The target was a DUF814 domain-containing protein.

Target sequence: MVKELKFREYFTSLGSLVLAGRNSKNNEEIVAQTEPEEIVLHTVKPGSPFVNIKDKKPTKQDILDAAIFCAKHSKDWRDNKEDVEVHIFKAKEIFKSKGMKEGTFGVKKFDVLKVKKFDIKKL

Starting minibinder sequence: QKEIDAKKFLKKNKRNIRPIVKAVLASMGIGVNYTEEQMKKVEELLIKIAEKYLNKKPKGKKITKKQMKEIRKIFKEKKEEIEKILKGN

Co-folded model of the target and the binder:
Amino acid sequence: MVKELKFREYFTSLGSLVLAGRNSKNNEEIVAQTEPEEIVLHTVKPGSPFVNIKDKKPTKQDILDAAIFCAKHSKDWRDNKEDVEVHIFKAKEIFKSKGMKEGTFGVKKFDVLKVKKFDIKKL
Amino acid sequence: QKEIDAKKFLKKNKRNIRPIVKAVLASMGIGVNYTEEQMKKVEELLIKIAEKYLNKKPKGKKITKKQMKEIRKIFKEKKEEIEKILKGN
């Protein structure tokens, strides 16, 4: 039997594959399979999937599509239904310090994108 | 957008084949650390699958997100073949 160990899979409007974790263990697995220069996304607030774009040179539209997807599956969206702020960073900026819980990571350097609620609702 | 150019999608897949292989292996629970030779063999398999799928669309210059997902399903159905490649069989 193939396990249900499935990342969320999504294709951007331009056809790039995007993966997201479903839980803390899946987020560990998402991070483990990244390449250093790949884009990863996570909401500013806790309770977010780690989202990874499997494209070496994602466009601005690919990043926006992935950010909307990230926000859609976040606790911030579930609880508030308002605009969601999303961190955008390269996988190489991710670190794990001793004492961090499963599925939790630090990020050295990131950009922030505010994802509009209307775009999240359309998804 | 629900559809994109099939030739553009194939070109994008080929450009990103290494990340895509890592994604496939991770989603199968197989791991992600293999030799360059093992990875290239898996890359060749997945490219051929995508090419074969797209060649069945004689007038289809477009591919939908549903069809992109179908290609991903076919990749996952090749788990045993992929495992053989990775074990050197």

All structures and effects on binding described here were computed, not measured.

## Variant 1

The starting binder was changed by Lys12Arg + Asn16Thr, and a large impairment of predicted binding followed. In the binder's first helix, Lys12 had formed salt bridges with target Asp55 and Asp62, while Asn16 had hydrogen-bonded to target Asp55 and the Lys56 backbone. The shorter threonine may not have reached these partners, but the variant could not be placed reliably and neither replacement was tested alone. The starting design remained the current lead.

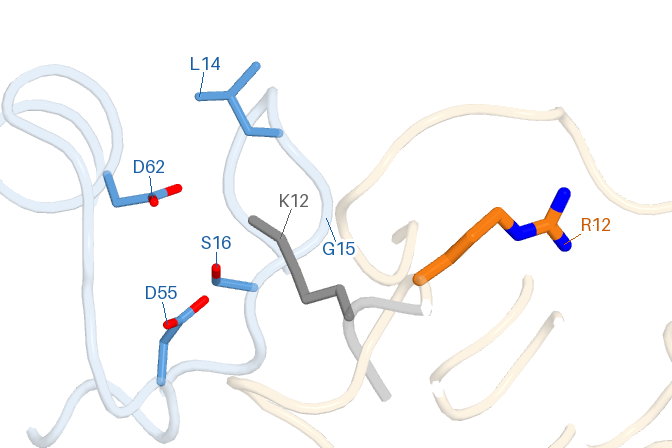
Lys12Arg overlaid on the earlier pose near target Leu14, Ser16, Asp55 and Asp62, with the old side chain gray, the new one orange and target residues blue. Only one of the repeated predictions is pictured each time, with dashes for its possible hydrogen bonds; the discussion ignores those that don't recur across predictions.

## Variant 2

Here Pro19Phe sharply lowered predicted binding. Pro19, in the binder's first helix, had rested against target loop residues Lys54 and Lys56, and no dependable arrangement emerged with phenylalanine. The aromatic ring may have been too large, or proline's influence on helix shape may have been needed.

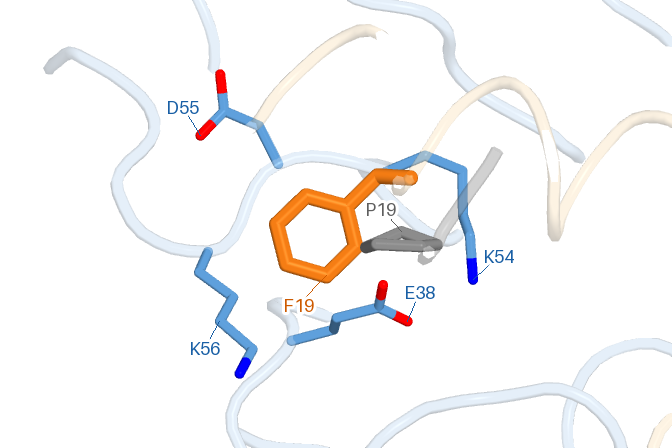
Pro19Phe beside target Glu38, Lys54, Asp55 and Lys56.

## Variant 3

With Lys65Gln, in its third helix, the binder was predicted to hold the target more tightly. Glutamine retained lysine's contact with target Phe11 and the hydrogen bond to its backbone, and also lay against target Tyr10. A neutral amide appeared to suit this aromatic stretch of strand, although binder Met68 lost contact with target Gly15. This variant became the current lead.

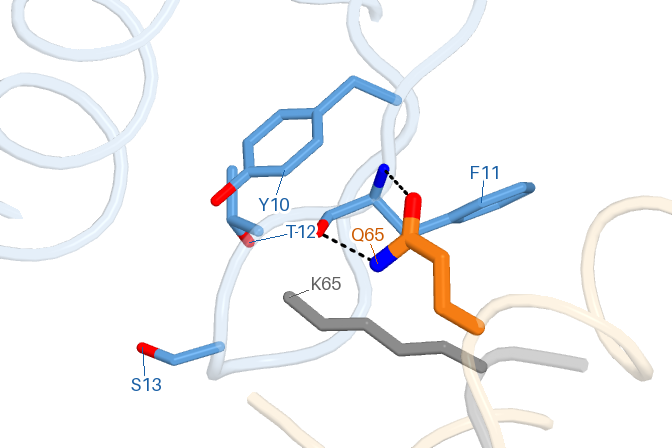
Lys65Gln beside target Tyr10, Phe11, Thr12 and Ser13.

## Variant 4

The predicted effect of Ile4Leu + Asn16His + Ala26Leu + Lys69Tyr on binding, judged against the current lead, was a large reduction. The binder shifted: its residue 16 exchanged hydrogen bonds with target Asp55 and Lys56 for one to the Leu14 backbone, and its residue 26 moved from target Gln33 to Leu5. Binder residues 4 and 69 lost their hold on target Leu14 and Phe11, respectively. Losing the asparagine anchor may have contributed to the shift.

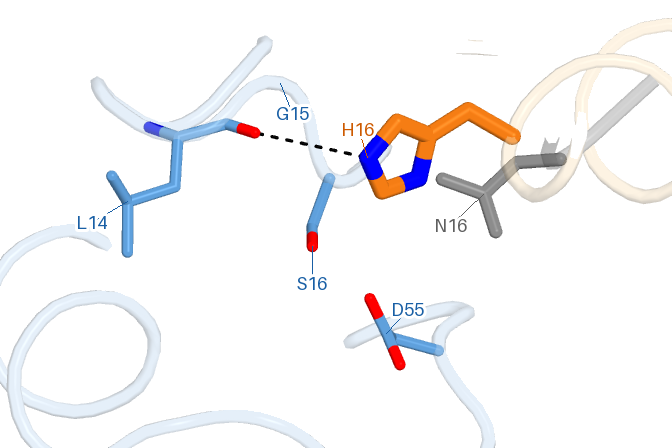
Asn16His near target Leu14, Gly15, Ser16 and Asp55, with the old binder overlaid on the new pose.

## Variant 5

Lys12Asn + Asn16Tyr + Met68Ile + Lys73Phe was introduced, and modelled binding was severely impaired. No trustworthy pose was obtained. Binder Met68 had touched target Phe11, whereas Lys73 had lacked a stable partner. Removing the charge at binder position 12 and the amide at 16 plausibly disrupted the polar network around target Asp55, though their effects were not isolated.

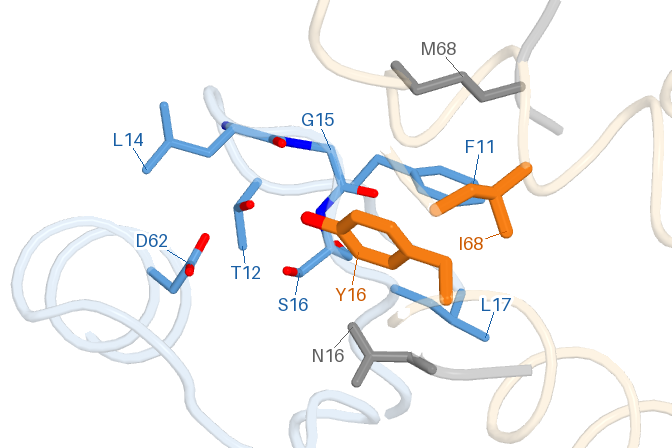
Asn16Tyr and Met68Ile overlaid on the earlier pose near target Phe11, Gly15, Ser16 and Leu17.

## Variant 6

Gln1Leu + Pro19Val + Ala23Lys + Glu77Asp greatly lowered computed binding. The binder docked differently, with Val19 against target Leu14 and Lys23 bridging to target Asp55 and Asp62, the partners of binder Lys12 in the current lead. The new lysine may therefore have competed for this acidic patch. Binder residue 1 lost its hydrogen bond to target Tyr10, and residue 77 had no lasting contact before or after.

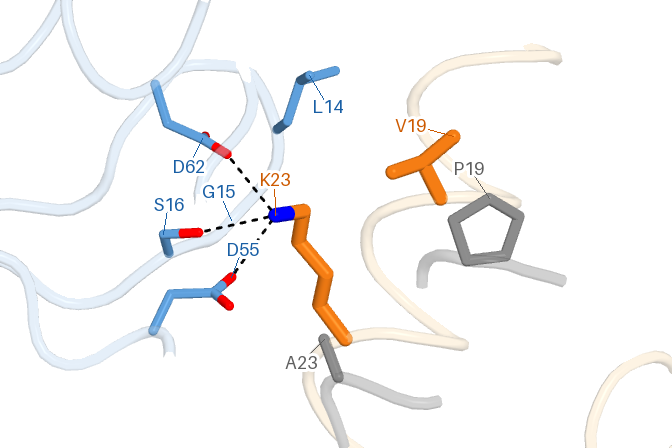
Ala23Lys and Pro19Val near target Leu14, Ser16, Asp55 and Asp62, with the old binder overlaid on the new pose.

## Variant 7

Carrying Lys12Arg + Arg15Lys + Ala23Glu + Met68Asp, the binder was expected to bind far more loosely. Its placement was uncertain, leaving only the earlier contacts as a guide. Binder positions 12 and 15 stayed positive, but carboxylates replaced the alanine beside target Lys54 and the methionine against target Phe11. Burying aspartate against an aromatic ring would probably be costly.

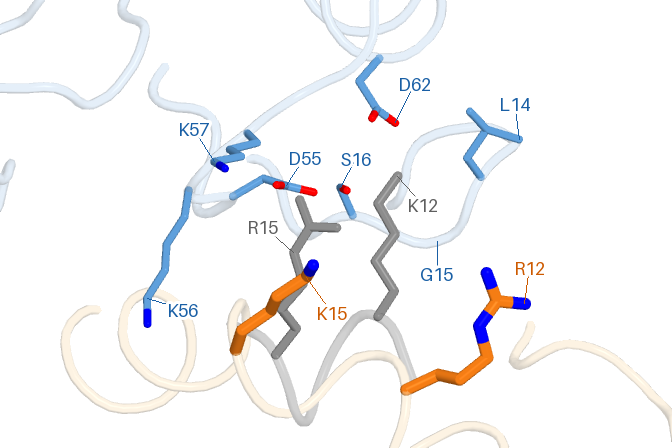
Lys12Arg and Arg15Lys overlaid on the earlier pose near target Ser16, Asp55, Lys56 and Asp62.

## Variant 8

Relative to the current lead, the effect of Arg15Tyr + Lys76His was a steep reduction in predicted binding. Binder Arg15 had paired with target Asp55, and binder Lys76 with target Glu9 while also touching Leu5. Largely neutral rings would be unlikely to preserve those salt bridges, although no reliable complex was available to confirm this.

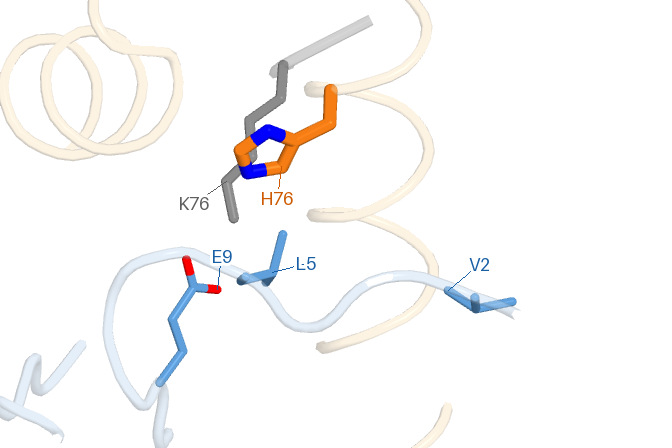
Lys76His beside target Val2, Leu5 and Glu9.

## Variant 9

The binder was altered by Gln1Ile + Ala23Tyr + Gln65Leu + Lys79Gln, and predicted binding suffered heavily. Binder Tyr23 reached target Phe7, Glu9 and Leu19, but nearby binder residues Lys22 and Ala26 lost packing against target Glu35 and Gln33, suggesting that the ring wedged the helix outward. Binder positions 1 and 65 also gave up hydrogen bonds to target Tyr10 and the Phe11 backbone, respectively. Position 79 remained without a steady partner.

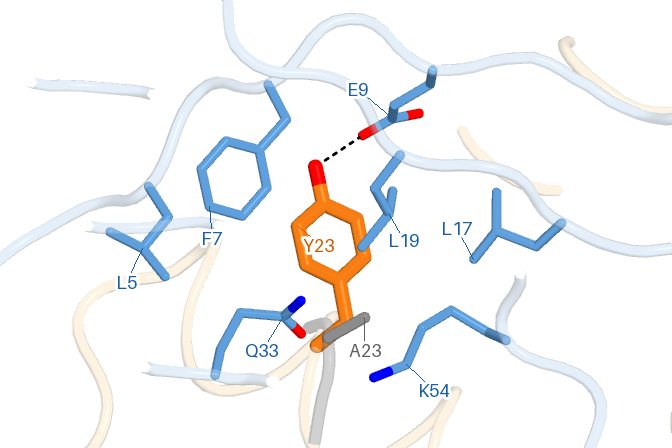
Ala23Tyr among target Phe7, Glu9, Leu19, Gln33 and Lys54.

## Variant 10

Here Pro19Leu strongly lowered modelled binding. Proline's fit against target Lys54 and Lys56 gave way to an ill-defined complex. Because leucine fared as phenylalanine had, hydrophobicity alone seemed insufficient, pointing to proline's compact ring or backbone geometry.

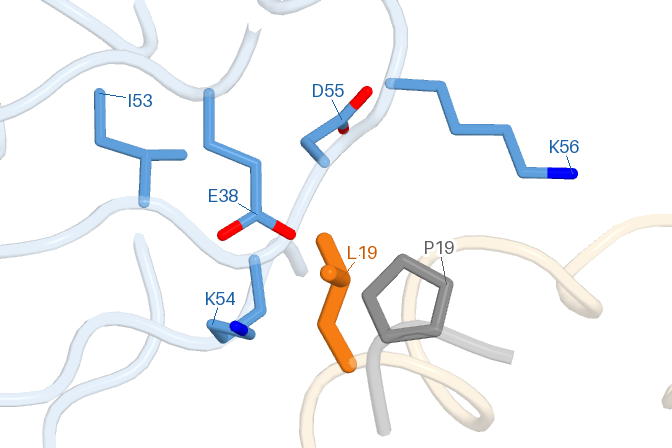
Pro19Leu overlaid on the earlier pose near target Glu38, Lys54 and Lys56.

## Variant 11

With Phe9Glu + Arg15Ile + Pro19Asp + Glu77Leu, the binder was predicted to attach much more loosely. The replacements removed the binder's phenyl ring from target Phe11 and Gly15, its arginine from target Asp55, and its proline from target Lys54 and Lys56; binder Glu77 had made no consistent contact. Aspartate might have complemented those lysines, but no credible pose resulted from this combination.

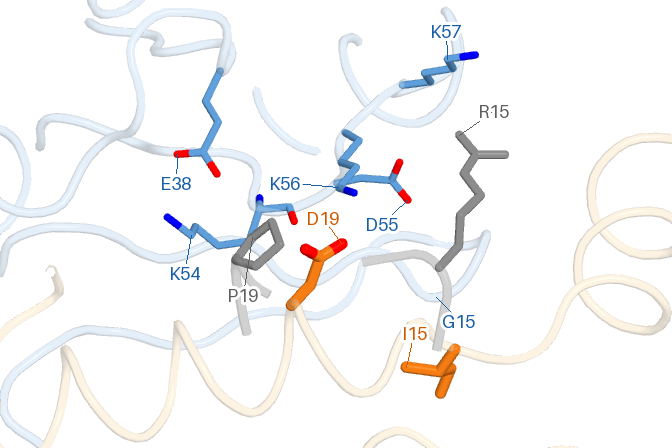
Pro19Asp and Arg15Ile beside target Lys54, Asp55, Lys56 and Lys57.

## Variant 12

The computed effect of Gln1Tyr + Gln65Leu + Arg72Val + Glu77Met on binding was a large reduction from the current lead. Arg72, in the binder's third helix, had paired with target Glu9 while lying across Phe11 and Leu17. Valine kept only the Phe11 contact, presumably lacking the necessary reach and charge. Hydrogen bonds from binder positions 1 and 65 also disappeared, so the loss could not be assigned to valine alone. Binder Met77 found no stable partner.

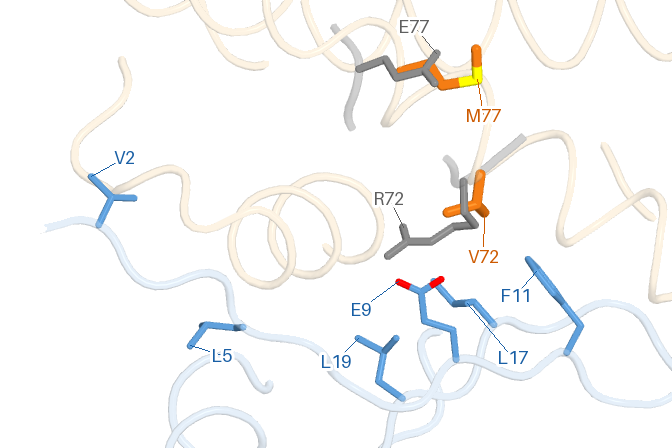
Arg72Val and Glu77Met with target Leu5, Glu9, Phe11 and Leu17.

## Variant 13

The binder was changed by Lys12Arg + Gly29Asp, and predicted binding was enhanced. Binder Arg12 preserved lysine's interactions with target Ser16, Asp55 and Asp62, adding a hydrogen bond to the Leu14 backbone and packing against Leu14 and Gly15. In a binder loop, Asp29 formed a salt bridge with target Lys6 where glycine had no steady contact, despite the nearby negative charge of target Glu29.

Either replacement could have supplied the gain. The result suggested that the earlier losses involving Lys12Arg reflected its accompanying replacements. This variant became the current lead.

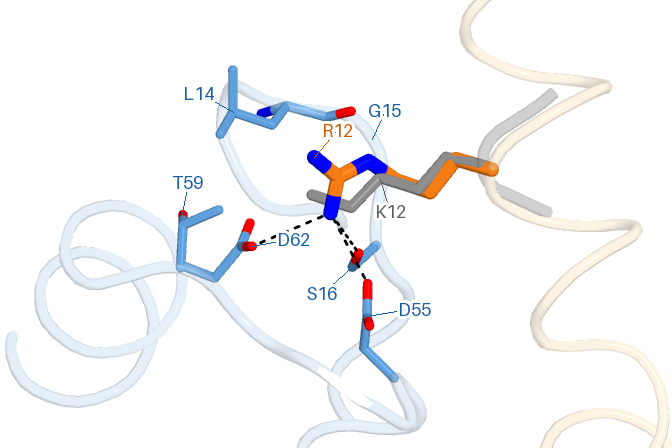
Lys12Arg beside target Leu14, Gly15, Ser16, Asp55 and Asp62.

## Variant 14

Ile4Val + Arg15Ser + Pro19Ile + Asp29Glu lowered expected binding drastically. The binder could not be positioned with confidence. Its Ile4 had only grazed the target, so likelier causes were the loss of its Arg15 bridge to target Asp55, the removal of Pro19, or disturbance of its Asp29 pairing with target Lys6.

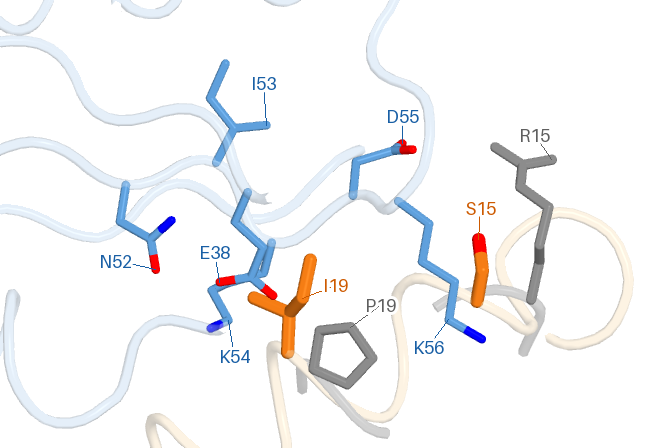
Pro19Ile and Arg15Ser overlaid on the earlier pose near target Glu38, Lys54, Asp55 and Lys56.

## Variant 15

After Pro19Tyr + Asp29Gly + Gln65Lys + Lys76Glu, the binder was modelled as binding far more loosely. This variant reversed two retained replacements, put another bulky residue in place of the proline, and made binder position 76 acidic near target Leu5 and Glu9. Crowding and charge repulsion were both plausible, but the pose was too uncertain to distinguish the causes.

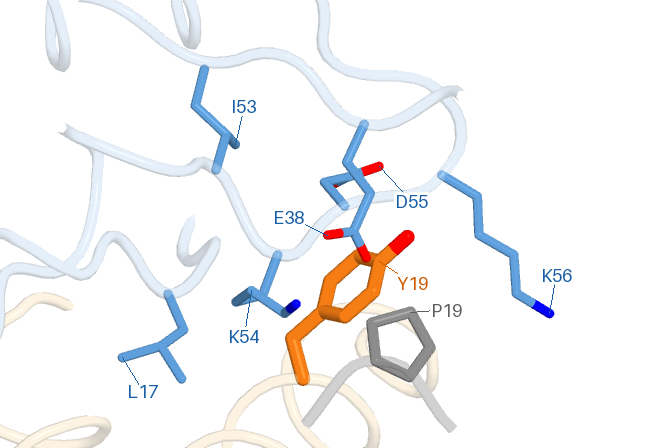
Pro19Tyr overlaid on the earlier pose near target Leu17, Glu38, Lys54 and Lys56.

## Variant 16

Judged against the current lead, the effect of Ile20Val + Ser27Thr + Met28Leu + Lys69Leu was an improvement in predicted binding. Binder Leu69 kept lysine's contact with target Phe11 and also met Glu9, perhaps covering the strand with a better-fitting nonpolar surface. In the binder's first helix, Val20 and Leu28 made no persistent contact, and Thr27 only brushed target Phe7, against which serine had rested. Those contacts did not explain the gain, and Leu69 was not tested alone. All four replacements were carried into the current lead.

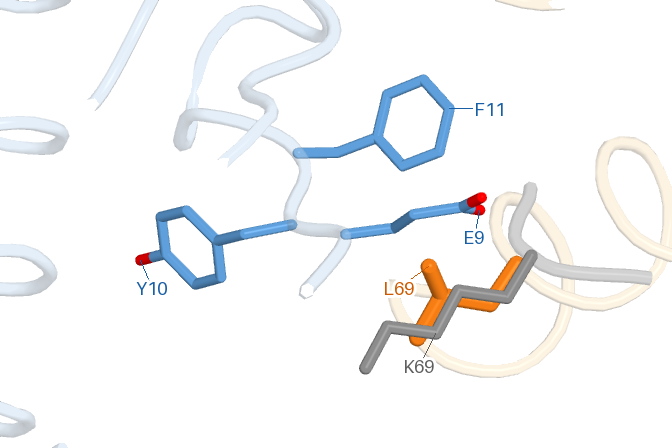
Lys69Leu beside target Glu9, Tyr10 and Phe11.

## Variant 17

Ala26Met + Asp29Glu was introduced, and predicted binding was impaired. Binder Met26 added target Glu29 and Ala32 to alanine's contacts with Phe7 and Gln33, but binder Ala23 separated from target Leu19 and Lys54. The binder's new Glu29 did not maintain the salt bridge to target Lys6. The longer side chains may have displaced this end of the helix, and neither was retained.

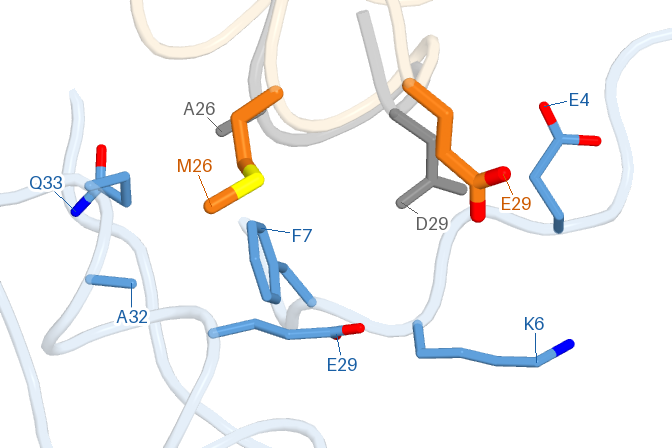
Ala26Met and Asp29Glu beside target Lys6, Phe7, Glu29, Ala32 and Gln33.

## Final design and target preferences

Variant 16 was the best design overall and was predicted to bind far better than the start. It carried Lys12Arg + Ile20Val + Ser27Thr + Met28Leu + Gly29Asp + Lys65Gln + Lys69Leu.

Final sequence: QKEIDAKKFLKRNKRNIRPVVKAVLATLDIGVNYTEEQMKKVEELLIKIAEKYLNKKPKGKKITQKQMLEIRKIFKEKKEEIEKILKGN

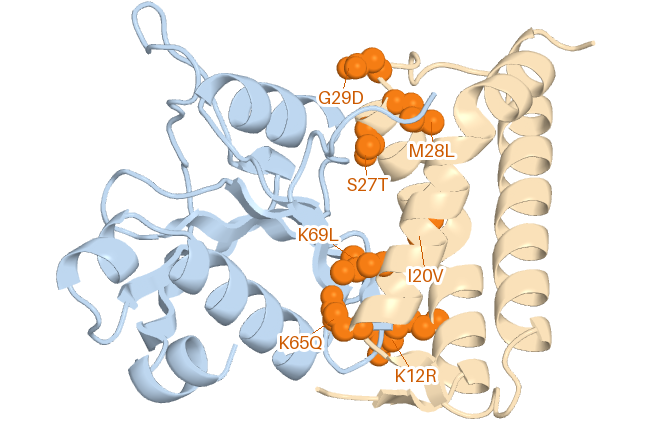
The final complex, with the target pale blue, the binder pale orange and side chains differing from the start shown as orange spheres.

Along the binder's first helix, the predictions favored positive side chains at 12 and 15 and asparagine at 16, engaging the target's acidic Asp55 and Asp62 patch and nearby backbone. They then favored compact residues: proline at 19 against target Lys54 and Lys56, and alanines at 23 and 26. In the following binder loop, aspartate at 29 paired with target Lys6.

Around target Phe11, the preferred binder supplied nonpolar Phe9, Met68 and Leu69, together with a hydrogen-bonding glutamine at 65, the only gain shown by a single replacement. Binder Arg72 and Lys76 provided long, positive partners for target Glu9.

The predictions most directly disfavored replacing binder Pro19. Evidence from combined replacements also argued against enlarging binder positions 23 and 26, lengthening Asp29, replacing Asn16, putting acidic residues against target Phe11, or removing the positive charges facing the target's carboxylates.